A nanobody against DOPA 4,5-dioxygenase

The target is DOPA 4,5-dioxygenase from Dipodascaceae, possibly a single domain of it: MKDNKPGPNFNANFISYDIHTYYNQNYEGSRQEAKALYDKLVEDFSDEIAKGELNVYDLVDEPAGIHPIGMWEIDFKSPELFSRLVPWYQWNHGNLSVLVHPFSSKGARADHTNHALWIGDRVNLIKDKL

The starting nanobody, numbered sequentially along its chain, is: EVQLVESGGGVVQPGGSLRLSCVASRIGYRLDQVAWYRQTPGNQRDWLATIAGETFIKYADSVKGRFTVSRDNAKNTVYLQMNSLRPEDTALYYCRDFRYDYWGQGTLVTVSS

All structures and binding effects here are predictions drawn from computer models, and none has been measured.

1. The first variant has arginine in place of the binder's Lys58, a CDR2 residue that forms a salt bridge with target Asp47, hydrogen-bonds to Ser46 and rests against Ala50. Basically, the substitution pushes predicted binding downward. No reliable pose emerges, so although the charge is kept, arginine's broader tip may suit this site less well. The starting design remains the incumbent, the best so far.

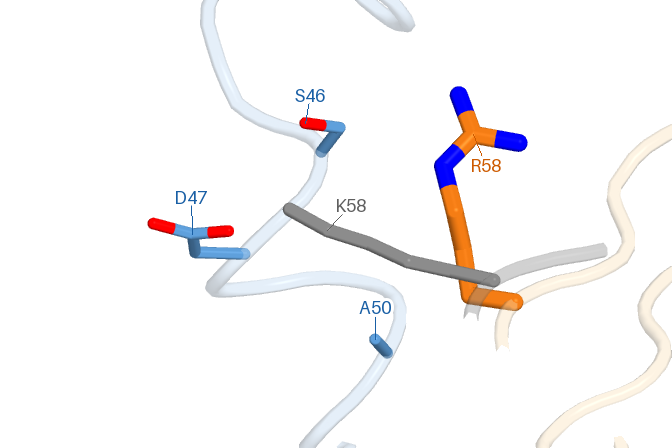
Arginine in place of Lys58 near target Ser46, Asp47 and Ala50, with the old side chain gray, the new one orange and target residues blue. Dashes in these pictures mark polar contacts in a single prediction; some don't hold up in repeat predictions, and the text doesn't count them.

2. Next comes tyrosine in place of Phe98, in the binder's CDR3, where the ring lies against target Ala50, Lys51 and Gly52. Owing to this substitution, the modelled complex strengthens greatly. Tyrosine keeps that packing and adds a hydrogen bond to the backbone of Ala50, while its own backbone bonds to target Asn55. The hydroxyl probably supplies a polar anchor at no cost to the ring's fit. This variant becomes the incumbent.

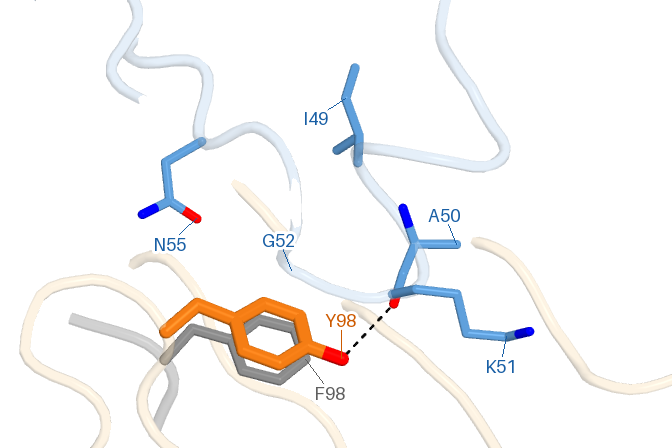
Tyrosine in place of Phe98, with target Ile49, Ala50, Lys51, Gly52 and Asn55.

3. This variant puts serine in place of the binder's Phe56, whose CDR2 ring covers target Val42, Ser46, Ile49 and Ala50. It is predicted to show far weaker binding than the incumbent. The model cannot place it with confidence, likely because a small polar side chain leaves this largely nonpolar helical patch uncovered.

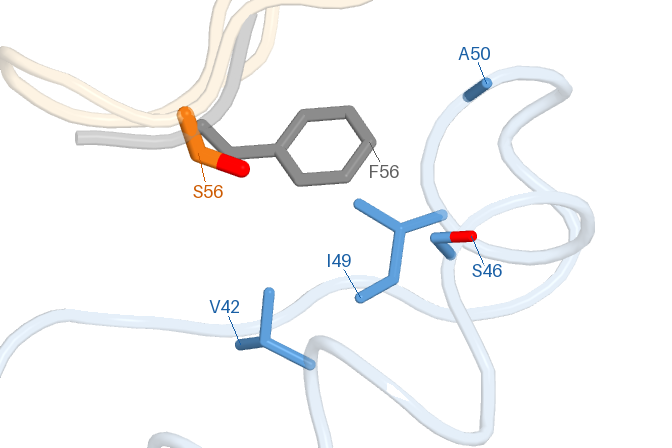
Serine in place of Phe56, laid onto the earlier pose beside target Val42, Ser46, Ile49 and Ala50.

4. Isoleucine goes in place of the same Phe56, over the same helical patch. Basically, this pushes computed binding sharply downward. Again there is no dependable pose. Being hydrophobic is apparently not enough, and a branched side chain may lack the ring's reach and flat face. Phe56 stays.

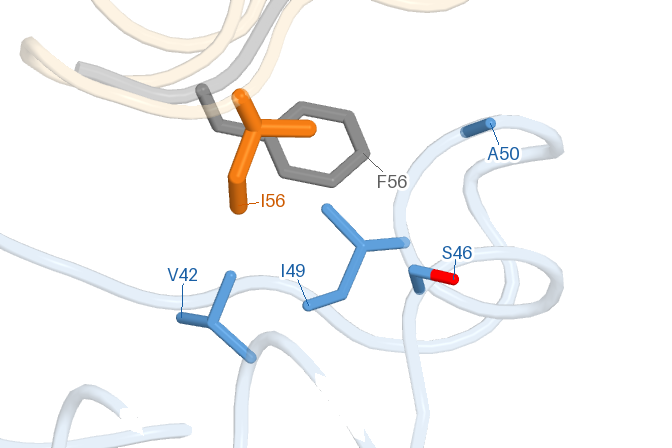
Isoleucine in place of Phe56, with target Val42, Ser46, Ile49 and Ala50.

5. Here the binder's CDR3 takes glutamine in place of Tyr98 and lysine in place of Asp101. Tyr98 lies along target Ala50 to Gly52 and bonds to Ala50 and Asn55, while Asp101 has no lasting target contact. Owing to the pair, the predicted complex weakens severely, and both are dropped. No convincing pose is found. Losing the ring is a plausible cause, but the charge reversal could matter too, and the effects cannot be separated.

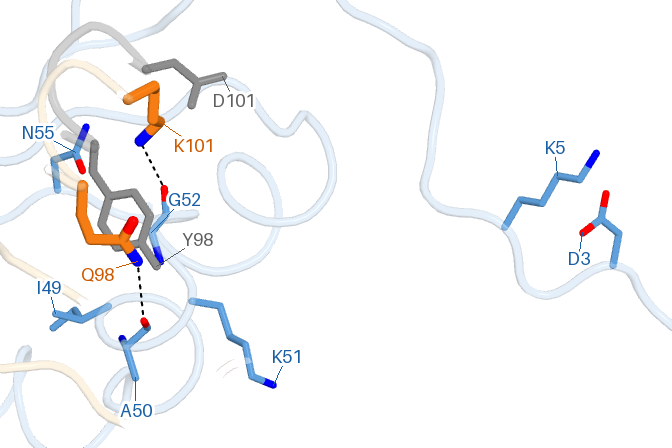
Glutamine in place of Tyr98 and lysine in place of Asp101, with target Asp3, Lys5, Ile49 to Gly52 and Asn55.

6. Tyrosine is tried in place of Arg96, a binder CDR3 residue that only grazes target Lys51. This variant is expected to bind much more weakly than the incumbent. The tyrosine makes no stable target contact, though binder Asp32 now meets target Tyr57. The contacts do not explain so large a drop; perhaps the arginine helps hold CDR3 in shape. Arg96 is kept.

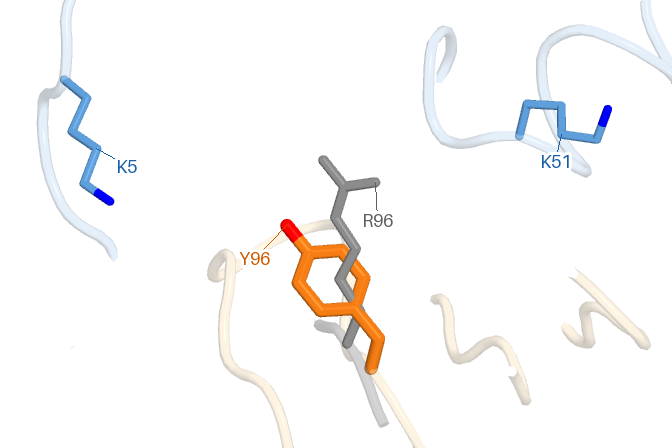
Tyrosine in place of Arg96, with target Lys5 and Lys51.

7. The next variant carries aspartate in place of the binder's Arg99, which reaches from CDR3 to lie against target Tyr57. Basically, the substitution drives expected binding far downward. The pose becomes uncertain. Arginine's long chain and flat, positive tip suit an aromatic neighbor, and a short, negative aspartate probably cannot stand in for them.

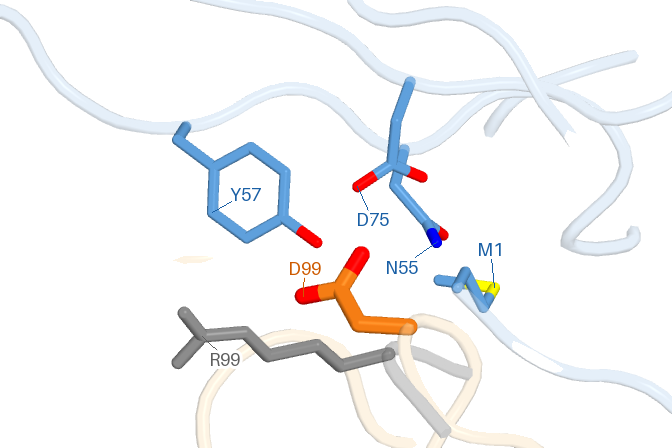
Aspartate in place of Arg99, laid onto the earlier pose near target Met1, Asn55, Tyr57 and Asp75.

8. Two binder substitutions arrive together, phenylalanine in place of Tyr29 in CDR1 and alanine in place of Glu54 in CDR2. Tyr29 has no regular partner on the target. Glu54 bonds through its backbone to target Asp58, but also presses its negative side chain close to that aspartate. Owing to the pair, the modelled complex strengthens. Ala54 keeps the backbone bond without the like charge, and Phe29 stays clear of the target. Relief of repulsion is the likely reason, though neither substitution is tested alone. Both enter the new incumbent.

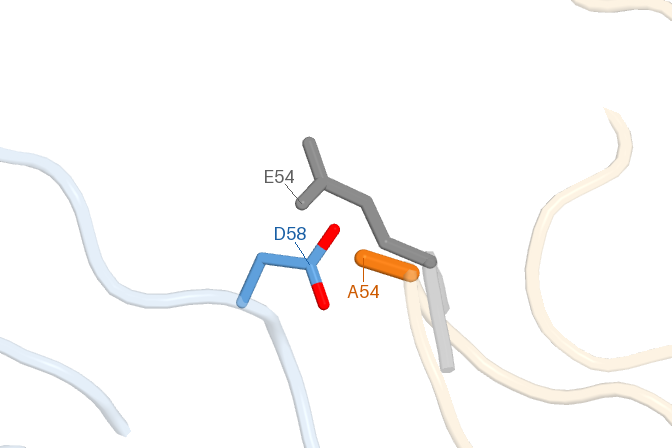
Alanine in place of Glu54, with target Asp58.

9. Valine goes in place of the binder's Thr50, a CDR2 residue that touches target Ala50 and hydrogen-bonds to its backbone. The valine variant is predicted to show much weaker binding than the incumbent. It still touches Ala50, and binder Gln33 picks up contact with target Tyr57, but the hydrogen bond is gone. Since valine has nearly threonine's shape, the missing hydroxyl is the likeliest explanation.

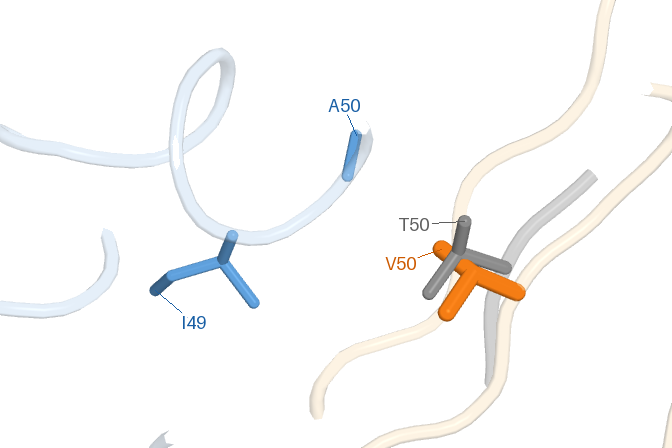
Valine in place of Thr50, with target Ile49 and Ala50.

10. This variant combines tryptophan in place of Thr50 with isoleucine in place of Tyr98. Both original binder residues pack against target Ala50 and bond to its backbone, and Tyr98 also contacts Lys51, Gly52 and Asn55. Basically, the combination pushes predicted binding steeply downward. No trustworthy pose remains. Both hydroxyls are lost and tryptophan may crowd the site, but the blame cannot be divided.

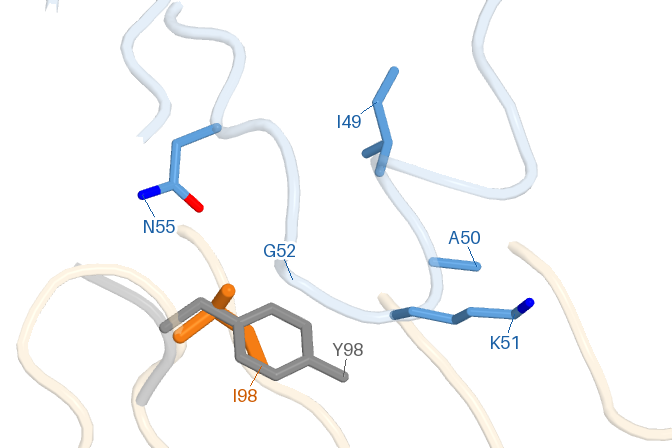
Isoleucine in place of Tyr98, laid onto the earlier pose with target Ile49, Ala50, Lys51, Gly52 and Asn55.

11. Now alanine stands in place of the binder's Thr50, the residue bonded to the backbone of target Ala50. Owing to this substitution, the computed complex weakens greatly. The nanobody shifts, bringing the new alanine against target Ile15 and Phe103. Binder Ala54 loses its bond to target Asp58, and binder Lys58 its bond to target Ser46. The threonine seems to help fix where the whole binder sits.

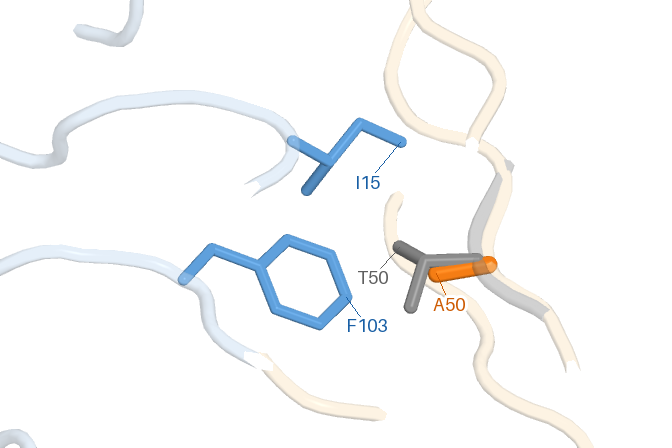
Alanine in place of Thr50 near target Ile15 and Phe103, with the old binder laid onto the new pose.

12. Leucine is next in place of the binder's Thr50, at the same contact with target Ala50. This variant is expected to bind far more weakly than the incumbent. Its pose is unresolved. As with valine and alanine, the side chain cannot form a hydrogen bond, and extra nonpolar bulk apparently does not compensate.

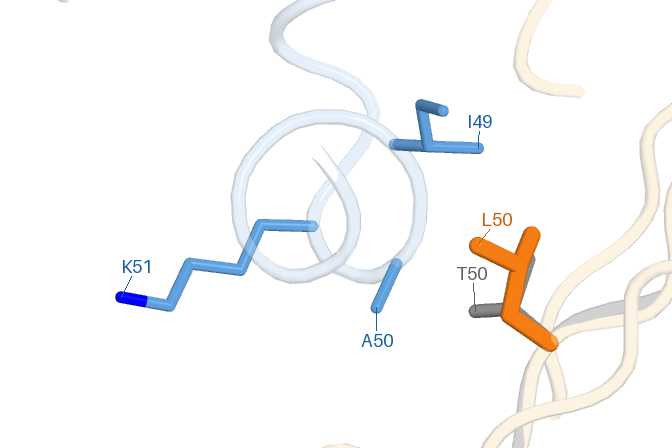
Leucine in place of Thr50, laid onto the earlier pose with target Ile49, Ala50 and Lys51.

13. The binder now receives isoleucine in place of Thr50, which bonds to target Ala50, and phenylalanine in place of Arg99, which lies against target Tyr57. Basically, these substitutions send expected binding a long way downward. The model settles on no firm pose. Either could be responsible, since other replacements at each position also fare poorly. Thr50 and Arg99 stay.

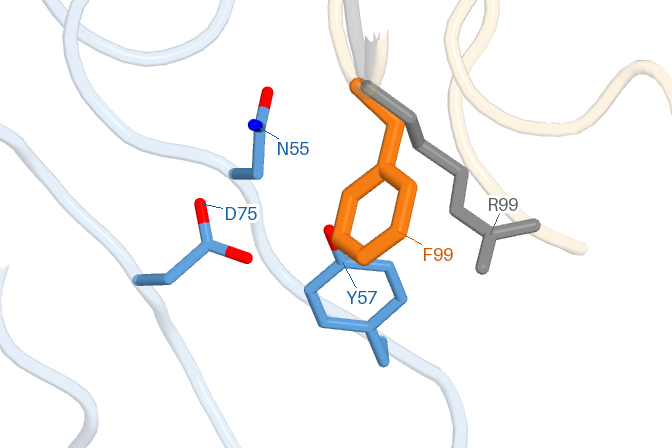
Phenylalanine in place of Arg99, laid onto the earlier pose near target Asn55, Tyr57 and Asp75.

14. Methionine goes in place of the binder's Phe56, which in the incumbent touches target Ser46, Ile49 and Ala50. Owing to the substitution, the predicted complex weakens substantially. Methionine still reaches the helix, meeting Val42, Ile49 and Ala50, so the contacts alone hardly account for the loss. Together with serine and isoleucine, it suggests that the patch prefers a broad, rigid ring.

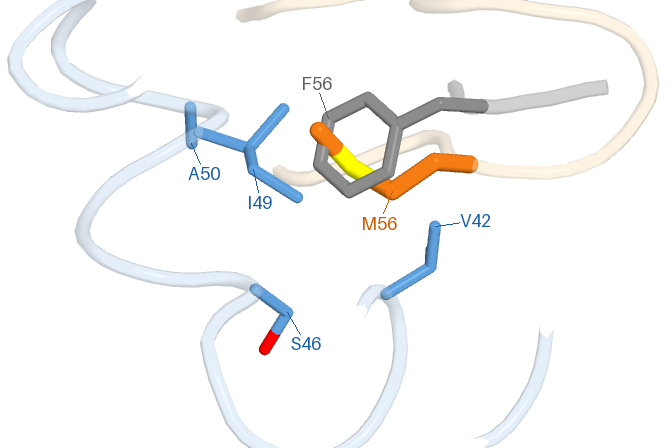
Methionine in place of Phe56, with target Val42, Ser46, Ile49 and Ala50.

15. This variant has glycine in place of Tyr100, a binder CDR3 residue with no persistent target contact. It is predicted to show stronger binding than the incumbent. Glycine makes no steady contact either, so direct interactions do not explain the gain. Its flexibility might let neighboring Tyr98 and Arg99 settle more comfortably. The variant takes over as incumbent.

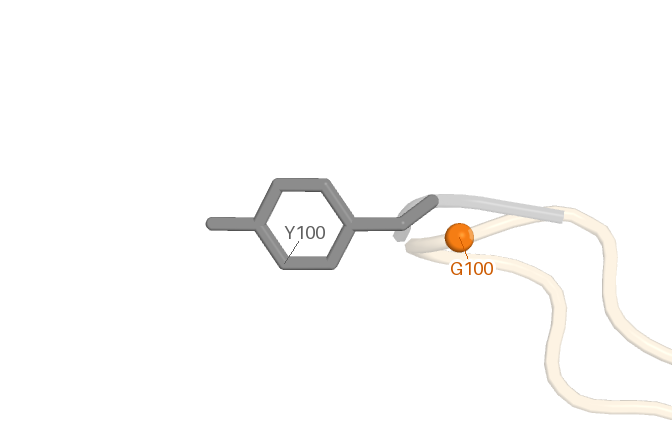
Glycine in place of Tyr100, with no target residue close enough to be drawn.

16. Tyrosine goes in place of the binder's Arg99, which now lies against target Asn55 and Tyr57 and hydrogen-bonds to the backbone of Val56. Basically, the substitution pushes modelled binding strongly downward. No credible pose is found. Like aspartate and phenylalanine, tyrosine lacks arginine's flexible reach and positive, hydrogen-donating tip, which this strand seems to favor. Arg99 is retained.

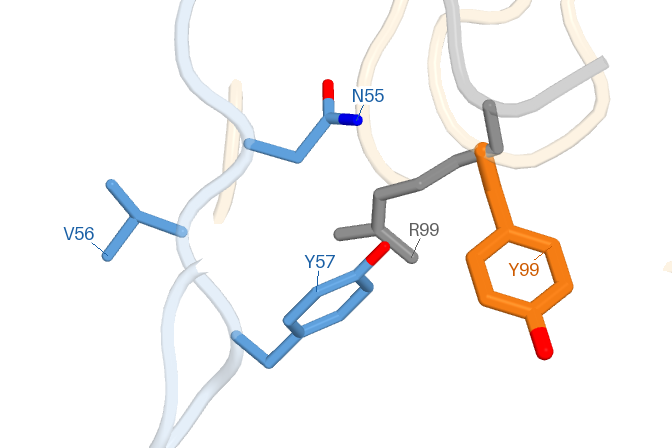
Tyrosine in place of Arg99, with target Asn55, Val56 and Tyr57.

The best design overall is variant 15, which carries Phe29, Ala54, Tyr98 and Gly100. It has a confidently modelled interface and is predicted to bind far better than the starting nanobody.

Its sequence is: EVQLVESGGGVVQPGGSLRLSCVASRIGFRLDQVAWYRQTPGNQRDWLATIAGATFIKYADSVKGRFTVSRDNAKNTVYLQMNSLRPEDTALYYCRDYRGDYWGQGTLVTVSS

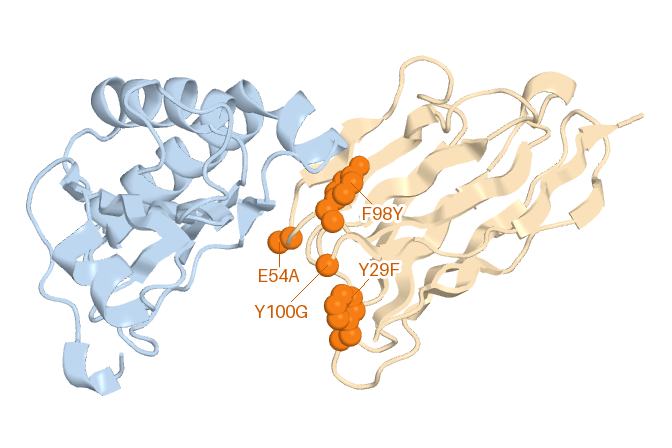
The final complex, with the target pale blue, the binder pale orange and the side chains that differ from the start as orange spheres.

The predictions favor a binder that grips the target's helix around Ala50 and the strand from Asn55 to Tyr57, with many hydrogen bonds to the target's backbone. Binder Trp47, Thr50 and Tyr98 all pack on Ala50 and bond to its backbone, so the preferred choices are a small hydroxyl-bearing side chain at 50 and a hydroxyl-bearing ring at 98. Binder Gln33 bonds to the backbone of target Ile49, Leu54 and Val56, although neither it nor Trp47 is varied here.

Elsewhere on the binder, the models favor phenylalanine at 56 over the nonpolar helical patch, lysine at 58 opposite target Asp47, and arginine at 99 along the strand. They also prefer arginine kept at 96 and glycine at 100, for reasons the contacts leave open, and probably a small neutral residue at 54. They argue against a nonpolar side chain at 50, a nonaromatic one at 56, an acid or ring at 99 and, more tentatively, a negative charge beside target Asp58.